The target was a type II toxin-antitoxin system RelE/ParE family toxin from the Terrabacteria group.

Target sequence: MRYRIRFTAEAQREGNRLPGHVRQRILRLVEGQAADPYPTEAVELRDCPGFHRIRVDRRRLVYFVDEDAGIVWIIRTGLKHGPEFYQDLPSPG

Starting nanobody, numbered sequentially along the chain: QVQLVESGGGLVQAGGSLRLSCAASGFTFKILANWWYRQAPGKEREWVAAIITSGGSTWYADSVKGRFTISRDNAKNTVYLQMNSLKPEDTAVYYCNVLTTPNGESVNFYWGQGTQVTVSA

Co-folded model of the target and the binder:
Amino acid sequence: MRYRIRFTAEAQREGNRLPGHVRQRILRLVEGQAADPYPTEAVELRDCPGFHRIRVDRRRLVYFVDEDAGIVWIIRTGLKHGPEFYQDLPSPG
Amino acid sequence: QVQLVESGGGLVQAGGSLRLSCAASGFTFKILANWWYRQAPGKEREWVAAIITSGGSTWYADSVKGRFTISRDNAKNTVYLQMNSLKPEDTAVYYCNVLTTPNGESVNFYWGQGTQVTVSA
Repeated sequence: MRYRIRFTAEAQREGNRLPGHVRQRILRLVEGQAADPYPTEAVELRDCPGFHRIRVDRRRLVYFVDEDAGIVWIIRTGLKHGPEFYQDLPSPG
Repeated sequence: QVQLVESGGGLVQAGGSLRLSCAASGFTFKILANWWYRQAPGKEREWVAAIITSGGSTWYADSVKGRFTISRDNAKNTVYLQMNSLKPEDTAVYYCNVLTTPNGESVNFYWGQGTQVTVSA
């Protein structure tokens, strides 16, 4: 079973601002999600069920899996500034 | 232009029922997931229920389990929140949030404007 990986415009923009080593770590994690979108380090968001996050240093990789289409949508790759980050992600605007 | 329209709110006596709906206006969009939130006056917004349309997984806040049912009608591109055994503490503005994809090329979140639910003793 193999999933396609797609980034939202916001996630791409955030990714473009990452330091190179962080971006490479995120890309390696995301590449692994094509085979297994639910690695053990992934945590489902309490206030937005269906969304998962993976911690990469101070950043969060937030994603959603469309099982029907076989797509992992990368929603955010942004920096977490404080505890309210969980309340806002994935709280789209 | 896509807009979400919530409907089905209103005034109801305790023990009564309401069904909220949330539908896309203008164009047909495939809904991938739906969340309902509510906010009572002077309180923080809280999550109530969620559904992922593929596979049909559902989740509920403890305060509404057994009383509320979230569902979908994919043919109508509409999601629903059935609220039974309503209590005065369920009084709030209810907000629909959806994740949609028009063609599999992108996804967007859309929020409704909110619908008032008032439960009288």

All structures and binding effects described here were computed rather than measured.

## Mutant 1: positions 52 and 99

In p.Ile52Ser + p.Leu99Phe, both replaced nanobody residues had rested against target Phe64, and Ile52 also against Gly50. Predicted binding was essentially unchanged, and neither mutation was kept. Phe99, in CDR3, reached target Phe51, Phe64 and Ile75, and binder Thr101 met target Trp73, but Ser52 in CDR2 made no lasting contact. Gains and losses in packing may have cancelled.

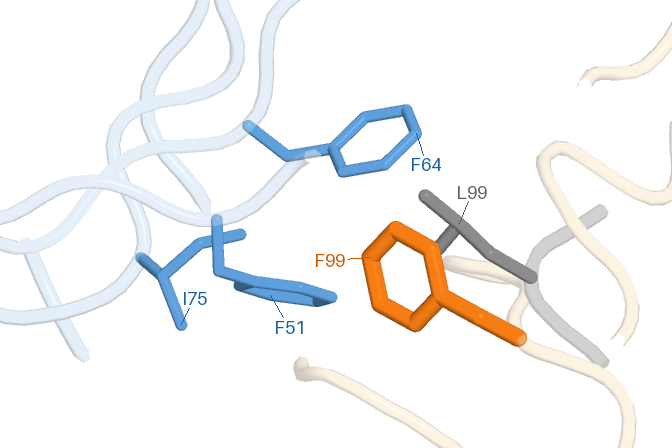
The p.Leu99Phe site, with the old side chain in gray, the new one in orange, and target Phe51, Phe64 and Ile75 in blue. Each close-up shows one of several predicted models, with close polar atoms joined by dashes; the text follows the consensus of the predictions, so the two can differ.

## Mutant 2: positions 99 and 102

The CDR3 pair p.Leu99Phe + p.Pro102Ile replaced the leucine beside target Phe64 and a proline with no stable target contact. It was predicted to strengthen binding greatly and became the parent sequence. Phe99 again spanned target Phe51, Phe64 and Ile75, while Ile102 stayed off the target. Fuller coverage of this hydrophobic patch, with binder Ile52 intact, was a plausible cause, although Ile102 could have contributed through loop shape.

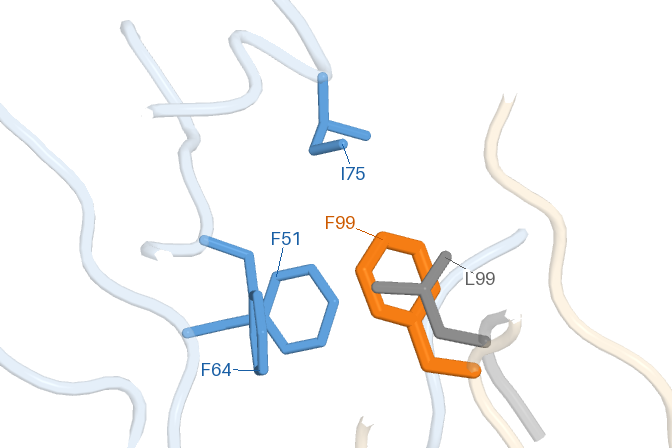
The p.Leu99Phe mutation beside target Phe51, Phe64 and Ile75.

## Mutant 3: positions 99 and 107

With p.Phe99Trp + p.Val107Tyr, larger aromatics replaced the phenylalanine on that patch and the valine lying against target Trp73. The combination was predicted to weaken binding severely and was discarded. Trp99 retained the same partners, and Tyr107 kept target Trp73 while adding packing and a hydrogen bond to Thr8. These contacts did not explain the decline, though the extra bulk may have fitted poorly.

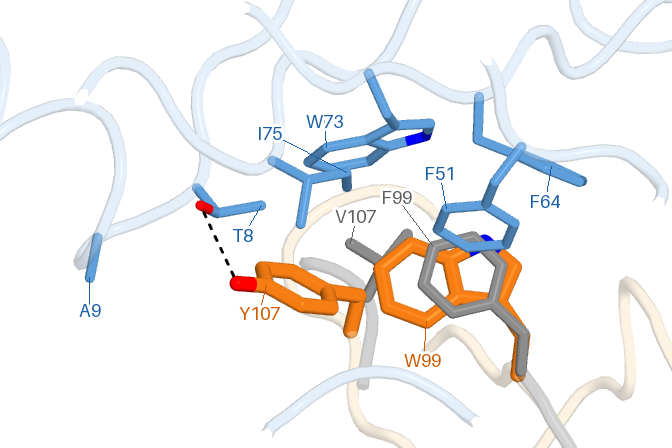
The p.Phe99Trp + p.Val107Tyr mutations with target Thr8, Phe51, Phe64, Trp73 and Ile75.

## Mutant 4: positions 99 and 106

The mutant p.Phe99Tyr + p.Ser106Gly added a hydroxyl to the ring contacting target Phe51, Phe64 and Ile75, and removed a CDR3 serine that grazed Trp73. Binding was predicted to weaken, so the parent sequence stood. Tyr99 lost target Ile75, whereas Gly106 still brushed Trp73. The hydroxyl may have suited the nonpolar patch poorly, or glycine may have loosened the loop.

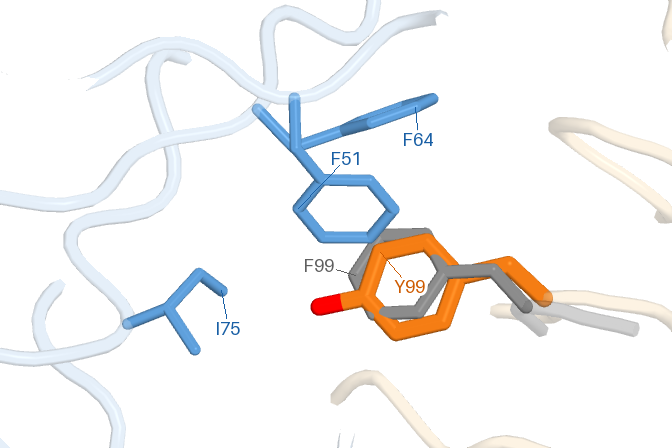
The p.Phe99Tyr mutation with target Phe51, Phe64 and Ile75.

## Mutant 5: positions 33 and 105

In p.Ala33Ile + p.Glu105Arg, the CDR1 alanine had contacted target Phe64, while the CDR3 glutamate had only skimmed Arg6 and Trp73. The pair was predicted to strengthen binding and was carried forward. Both new residues kept the same neighbours, but Ile33 offered more nonpolar surface, which may have helped. Elsewhere, binder Trp47 gained a hydrogen bond to the target Arg46 backbone, and binder Trp59 bonded to target Glu44 and met Gly50. Binder Ile52 and Ser54 lost their packing against target Gly50 and Asp68, respectively.

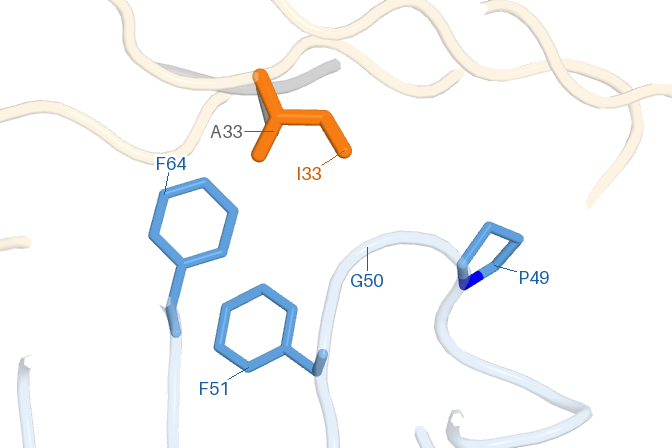
The p.Ala33Ile mutation near target Pro49, Gly50, Phe51 and Phe64.

## Mutant 6: positions 32 and 50

Next, p.Leu32Asn + p.Ala50Val altered a CDR1 leucine lying across target Phe64 and Asp66 and a CDR2 alanine against Pro49. A large weakening of binding was predicted, and both were dropped. Asn32 stayed on target Phe64 and hydrogen-bonded to Asp66, while Val50 remained on Pro49. Binder Ile33 and Trp35 gained packing, but Ile52 left target Phe64 and Trp59 lost its bond to target Glu44. The new polar contact probably did not repay the lost hydrophobic cover.

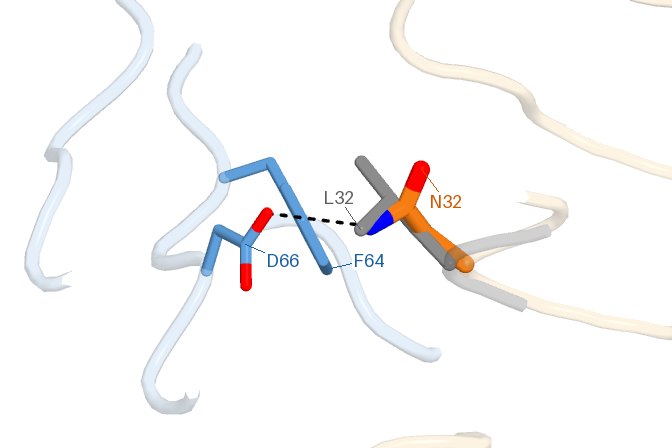
The p.Leu32Asn mutation beside target Phe64 and Asp66.

## Mutant 7: positions 32 and 109

The mutations p.Leu32Ile + p.Phe109Leu exchanged the same leucine and a CDR3 phenylalanine that touched target Phe51, Leu89 and Pro90. They were predicted to weaken binding sharply and were not retained. The nanobody could not be placed reliably, leaving the new contacts unknown. Both replacements were hydrophobic, which suggested that side-chain shape mattered at one or both sites.

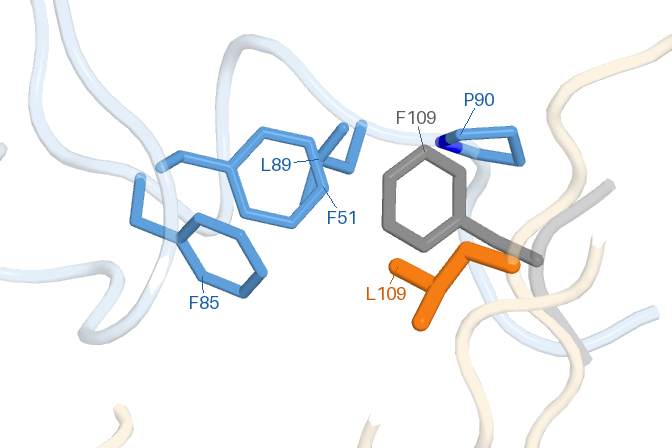
The p.Phe109Leu mutation overlaid on the parent's pose, with target Phe51, Phe85, Leu89 and Pro90.

## Mutant 8: positions 32 and 106

In p.Leu32Lys + p.Ser106Pro, lysine replaced the leucine on target Phe64 and Asp66, and proline replaced the serine at the edge of Trp73. The parent sequence was kept, as this mutant was predicted to weaken binding substantially. Lys32 retained both partners and formed a salt bridge with target Asp66, while Pro106 had no lasting contact. However, the nanobody shifted: its Lys30 and Ser54 lost their bonds to target Asp68, and its Ile52 left target Phe64. Those losses apparently outweighed the salt bridge and new packing on target Gly50.

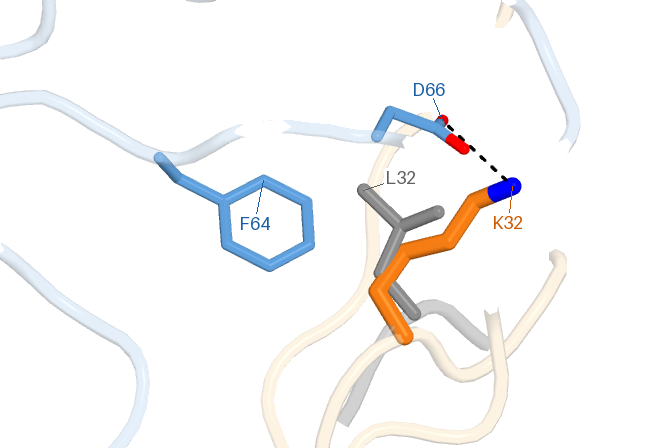
The p.Leu32Lys mutation with target Phe64 and Asp66.

## Mutant 9: positions 30 and 99

Before p.Lys30Arg + p.Phe99Ser, the CDR1 lysine had formed a salt bridge with target Asp68, and the phenylalanine had covered Phe51, Phe64 and Ile75. Binding was predicted to weaken drastically, and the mutant was set aside. No dependable binding orientation emerged. Because arginine preserved the charge, losing the aromatic ring seemed the likelier cause.

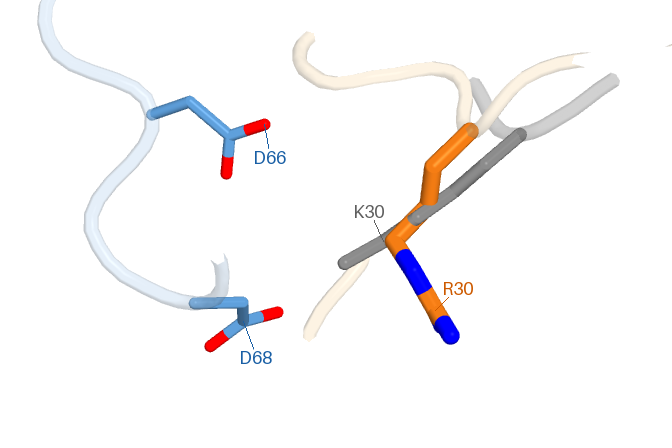
The p.Lys30Arg mutation superimposed on the parent's pose, near target Asp66 and Asp68.

## Mutant 10: positions 30 and 32

The pair p.Lys30Glu + p.Leu32Val reversed the charge facing target Asp68 and shortened the side chain on Phe64 and Asp66. This was predicted to weaken binding greatly and was not pursued. The modelled complex was too uncertain to assign contacts. Glutamate could have repelled the target aspartates, and valine may have covered Phe64 less well.

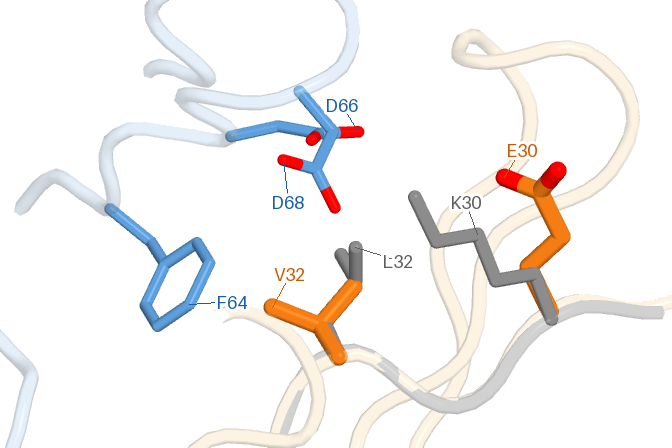
The p.Lys30Glu + p.Leu32Val mutations laid onto the parent's pose, with target Phe64, Asp66 and Asp68.

## Mutant 11: positions 104 and 105

In CDR3, p.Gly104Val + p.Arg105Val replaced a glycine whose backbone hydrogen-bonded to target Arg6 and an arginine that brushed Arg6 and Trp73. Weaker binding was predicted, leaving the parent sequence in place. The local contacts survived, but binder Lys30 lost its salt bridge to target Asp68. Adjacent β-branched residues may have constrained the loop and disturbed the wider fit.

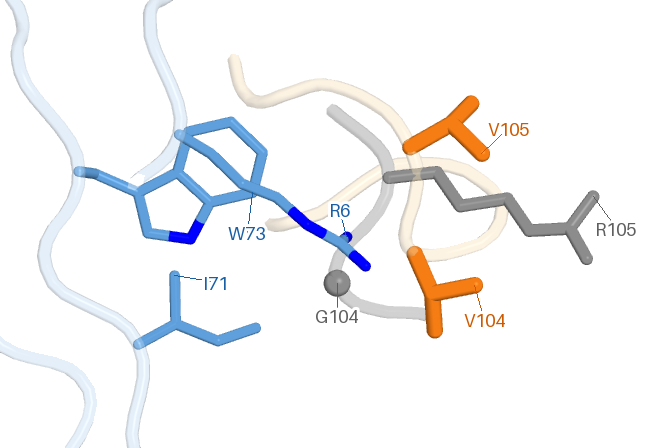
The p.Gly104Val + p.Arg105Val mutations near target Arg6, Ile71 and Trp73.

## Mutant 12: positions 57 and 97

Neither residue changed in p.Ser57Arg + p.Asn97Leu, in CDR2 and CDR3 respectively, had held a stable target contact. Together the mutations were predicted to strengthen binding, giving a new parent sequence. Arg57 only grazed target Glu44, and Leu97 made no lasting contact. Binder Trp35 gained packing on target Pro49, and framework Tyr37 bonded to the target Asp47 backbone. The benefit may have come from charge attraction or from indirect settling of neighbouring side chains.

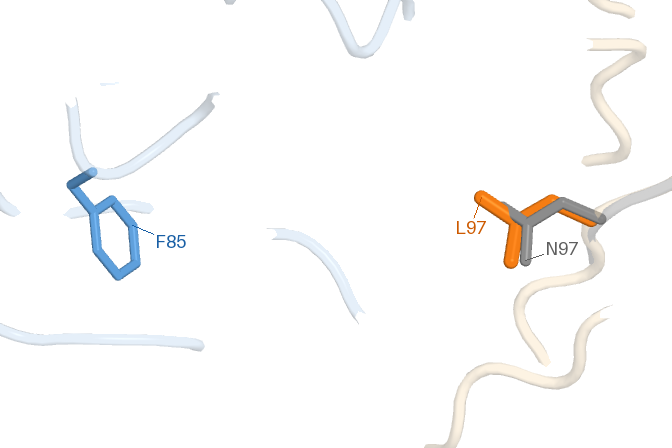
The p.Asn97Leu mutation with target Phe85.

## Mutant 13: positions 33 and 99

The mutant p.Ile33Trp + p.Phe99Tyr enlarged two residues on target Phe64, the second of which also touched Phe51 and Ile75. It was predicted to weaken binding severely and was abandoned. Its position on the target could not be established with confidence. Tryptophan may have crowded the shared patch, and Tyr99 had already accompanied a predicted loss in mutant 4.

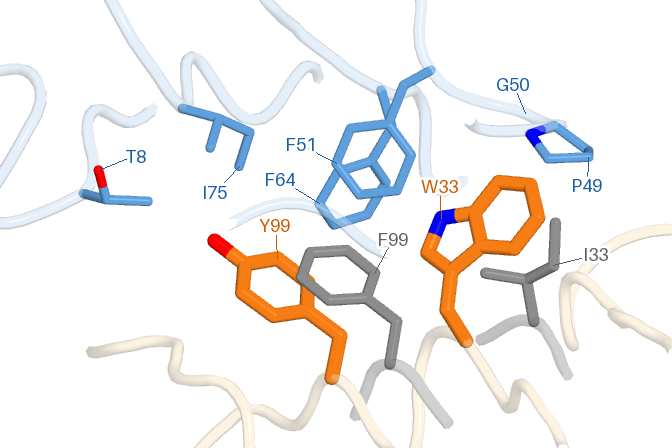
The p.Ile33Trp + p.Phe99Tyr mutations with target Pro49, Gly50, Phe51, Phe64 and Ile75.

## Mutant 14: positions 50 and 59

Within CDR2, p.Ala50Met + p.Trp59Arg replaced an alanine now only skimming target Pro49 and a tryptophan that hydrogen-bonded to Glu44 and lay against Glu44, Pro49 and Gly50. Predicted binding hardly moved, and the parent sequence was retained. Both new residues contacted target Pro49, Arg59 formed a salt bridge with target Glu44, and binder Ile33 gained packing. Contacts lost by binder Trp35, Trp47 and Ile52 may have offset these gains.

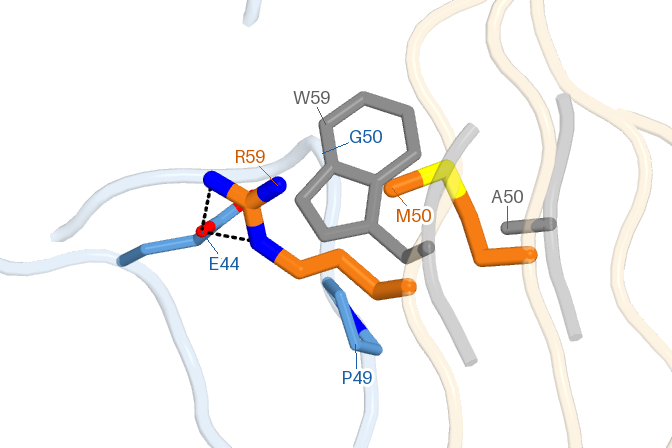
The p.Ala50Met + p.Trp59Arg mutations beside target Glu44, Pro49 and Gly50.

## Mutant 15: positions 104 and 107

With p.Gly104Leu + p.Val107Pro, CDR3 exchanged the glycine bonded to target Arg6 and the valine against Trp73. The pair was predicted to weaken binding and was left behind. Pro107 kept target Trp73, and binder Ser106 gained packing on target Thr8 and Trp73, but Leu104 lost the backbone bond. Binder Lys30 also switched from target Asp68 to Asp66. As in mutant 11, a less flexible loop may have been responsible.

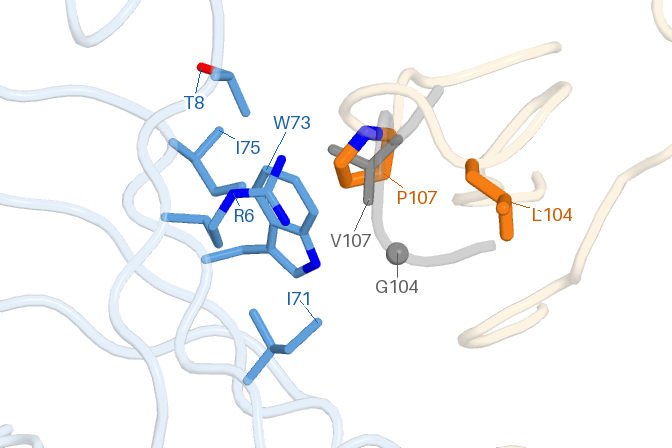
The p.Gly104Leu + p.Val107Pro mutations with target Arg6, Thr8 and Trp73.

## Mutant 16: positions 50 and 106

In p.Ala50Leu + p.Ser106Tyr, larger side chains replaced two in glancing contact with target Pro49 and Trp73, respectively. Binding was predicted to weaken markedly, and neither was adopted. Leu50 rested on target Pro49, while Tyr106 still only brushed Trp73. Despite gains elsewhere, binder Trp35 lost its packing on target Cys48 and Pro49 and its hydrogen bond to the Pro49 backbone. Branched leucine may have displaced it more than flexible methionine had.

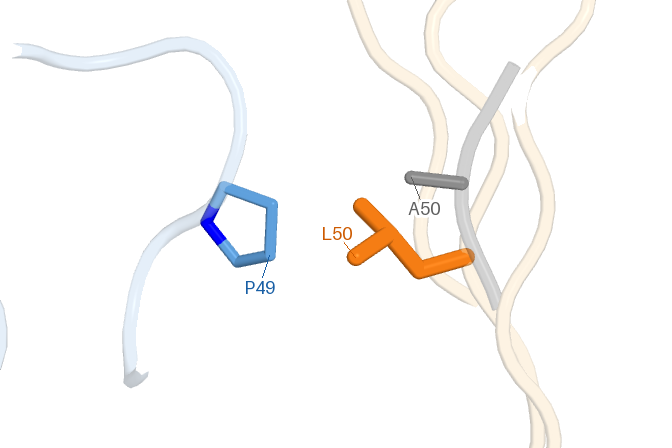
The p.Ala50Leu mutation beside target Pro49.

## The resulting design and the target's preferences

The best design was mutant 12, carrying p.Ala33Ile + p.Ser57Arg + p.Asn97Leu + p.Leu99Phe + p.Pro102Ile + p.Glu105Arg. Its interface was modelled confidently, and these mutations were predicted to strengthen binding greatly relative to the starting nanobody.

Final sequence: QVQLVESGGGLVQAGGSLRLSCAASGFTFKILINWWYRQAPGKEREWVAAIITSGGRTWYADSVKGRFTISRDNAKNTVYLQMNSLKPEDTAVYYCLVFTTINGRSVNFYWGQGTQVTVSA

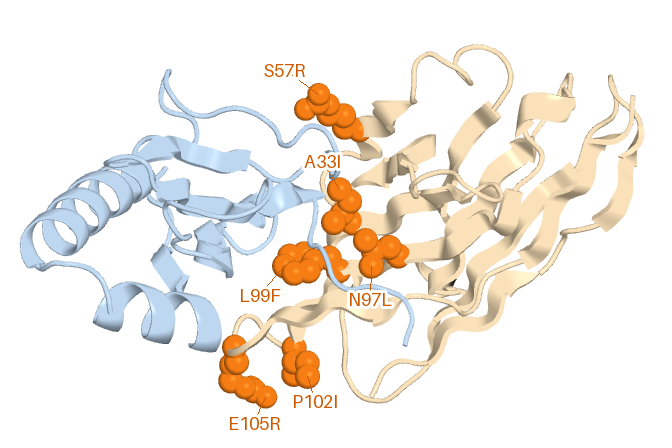
The final complex, with the target in pale blue, the nanobody in pale orange and the changed side chains as orange spheres.

The predictions favored well-fitted hydrophobic cover of target Phe51, Phe64 and Ile75, centred on binder Phe99 and supported by Leu32, Ile33, Ile52 and Phe109. The target loop from Glu44 to Gly50 suited aromatics able to hydrogen-bond, namely binder Trp35, Tyr37, Trp47 and Trp59. At the edges, binder Lys30 and Ser54 supplied a positive charge and a hydroxyl for target Asp68, while binder Gly104 bonded to target Arg6 and compact Val107 lay on target Trp73.

Because mutations came in pairs, individual effects remained inferences. The predictions nevertheless argued against replacing binder Leu32, Phe99 or Gly104, placing tryptophan at 33, or introducing branched side chains at 50. They favored preserving the existing packing over adding hydrogen bonds or salt bridges at its expense.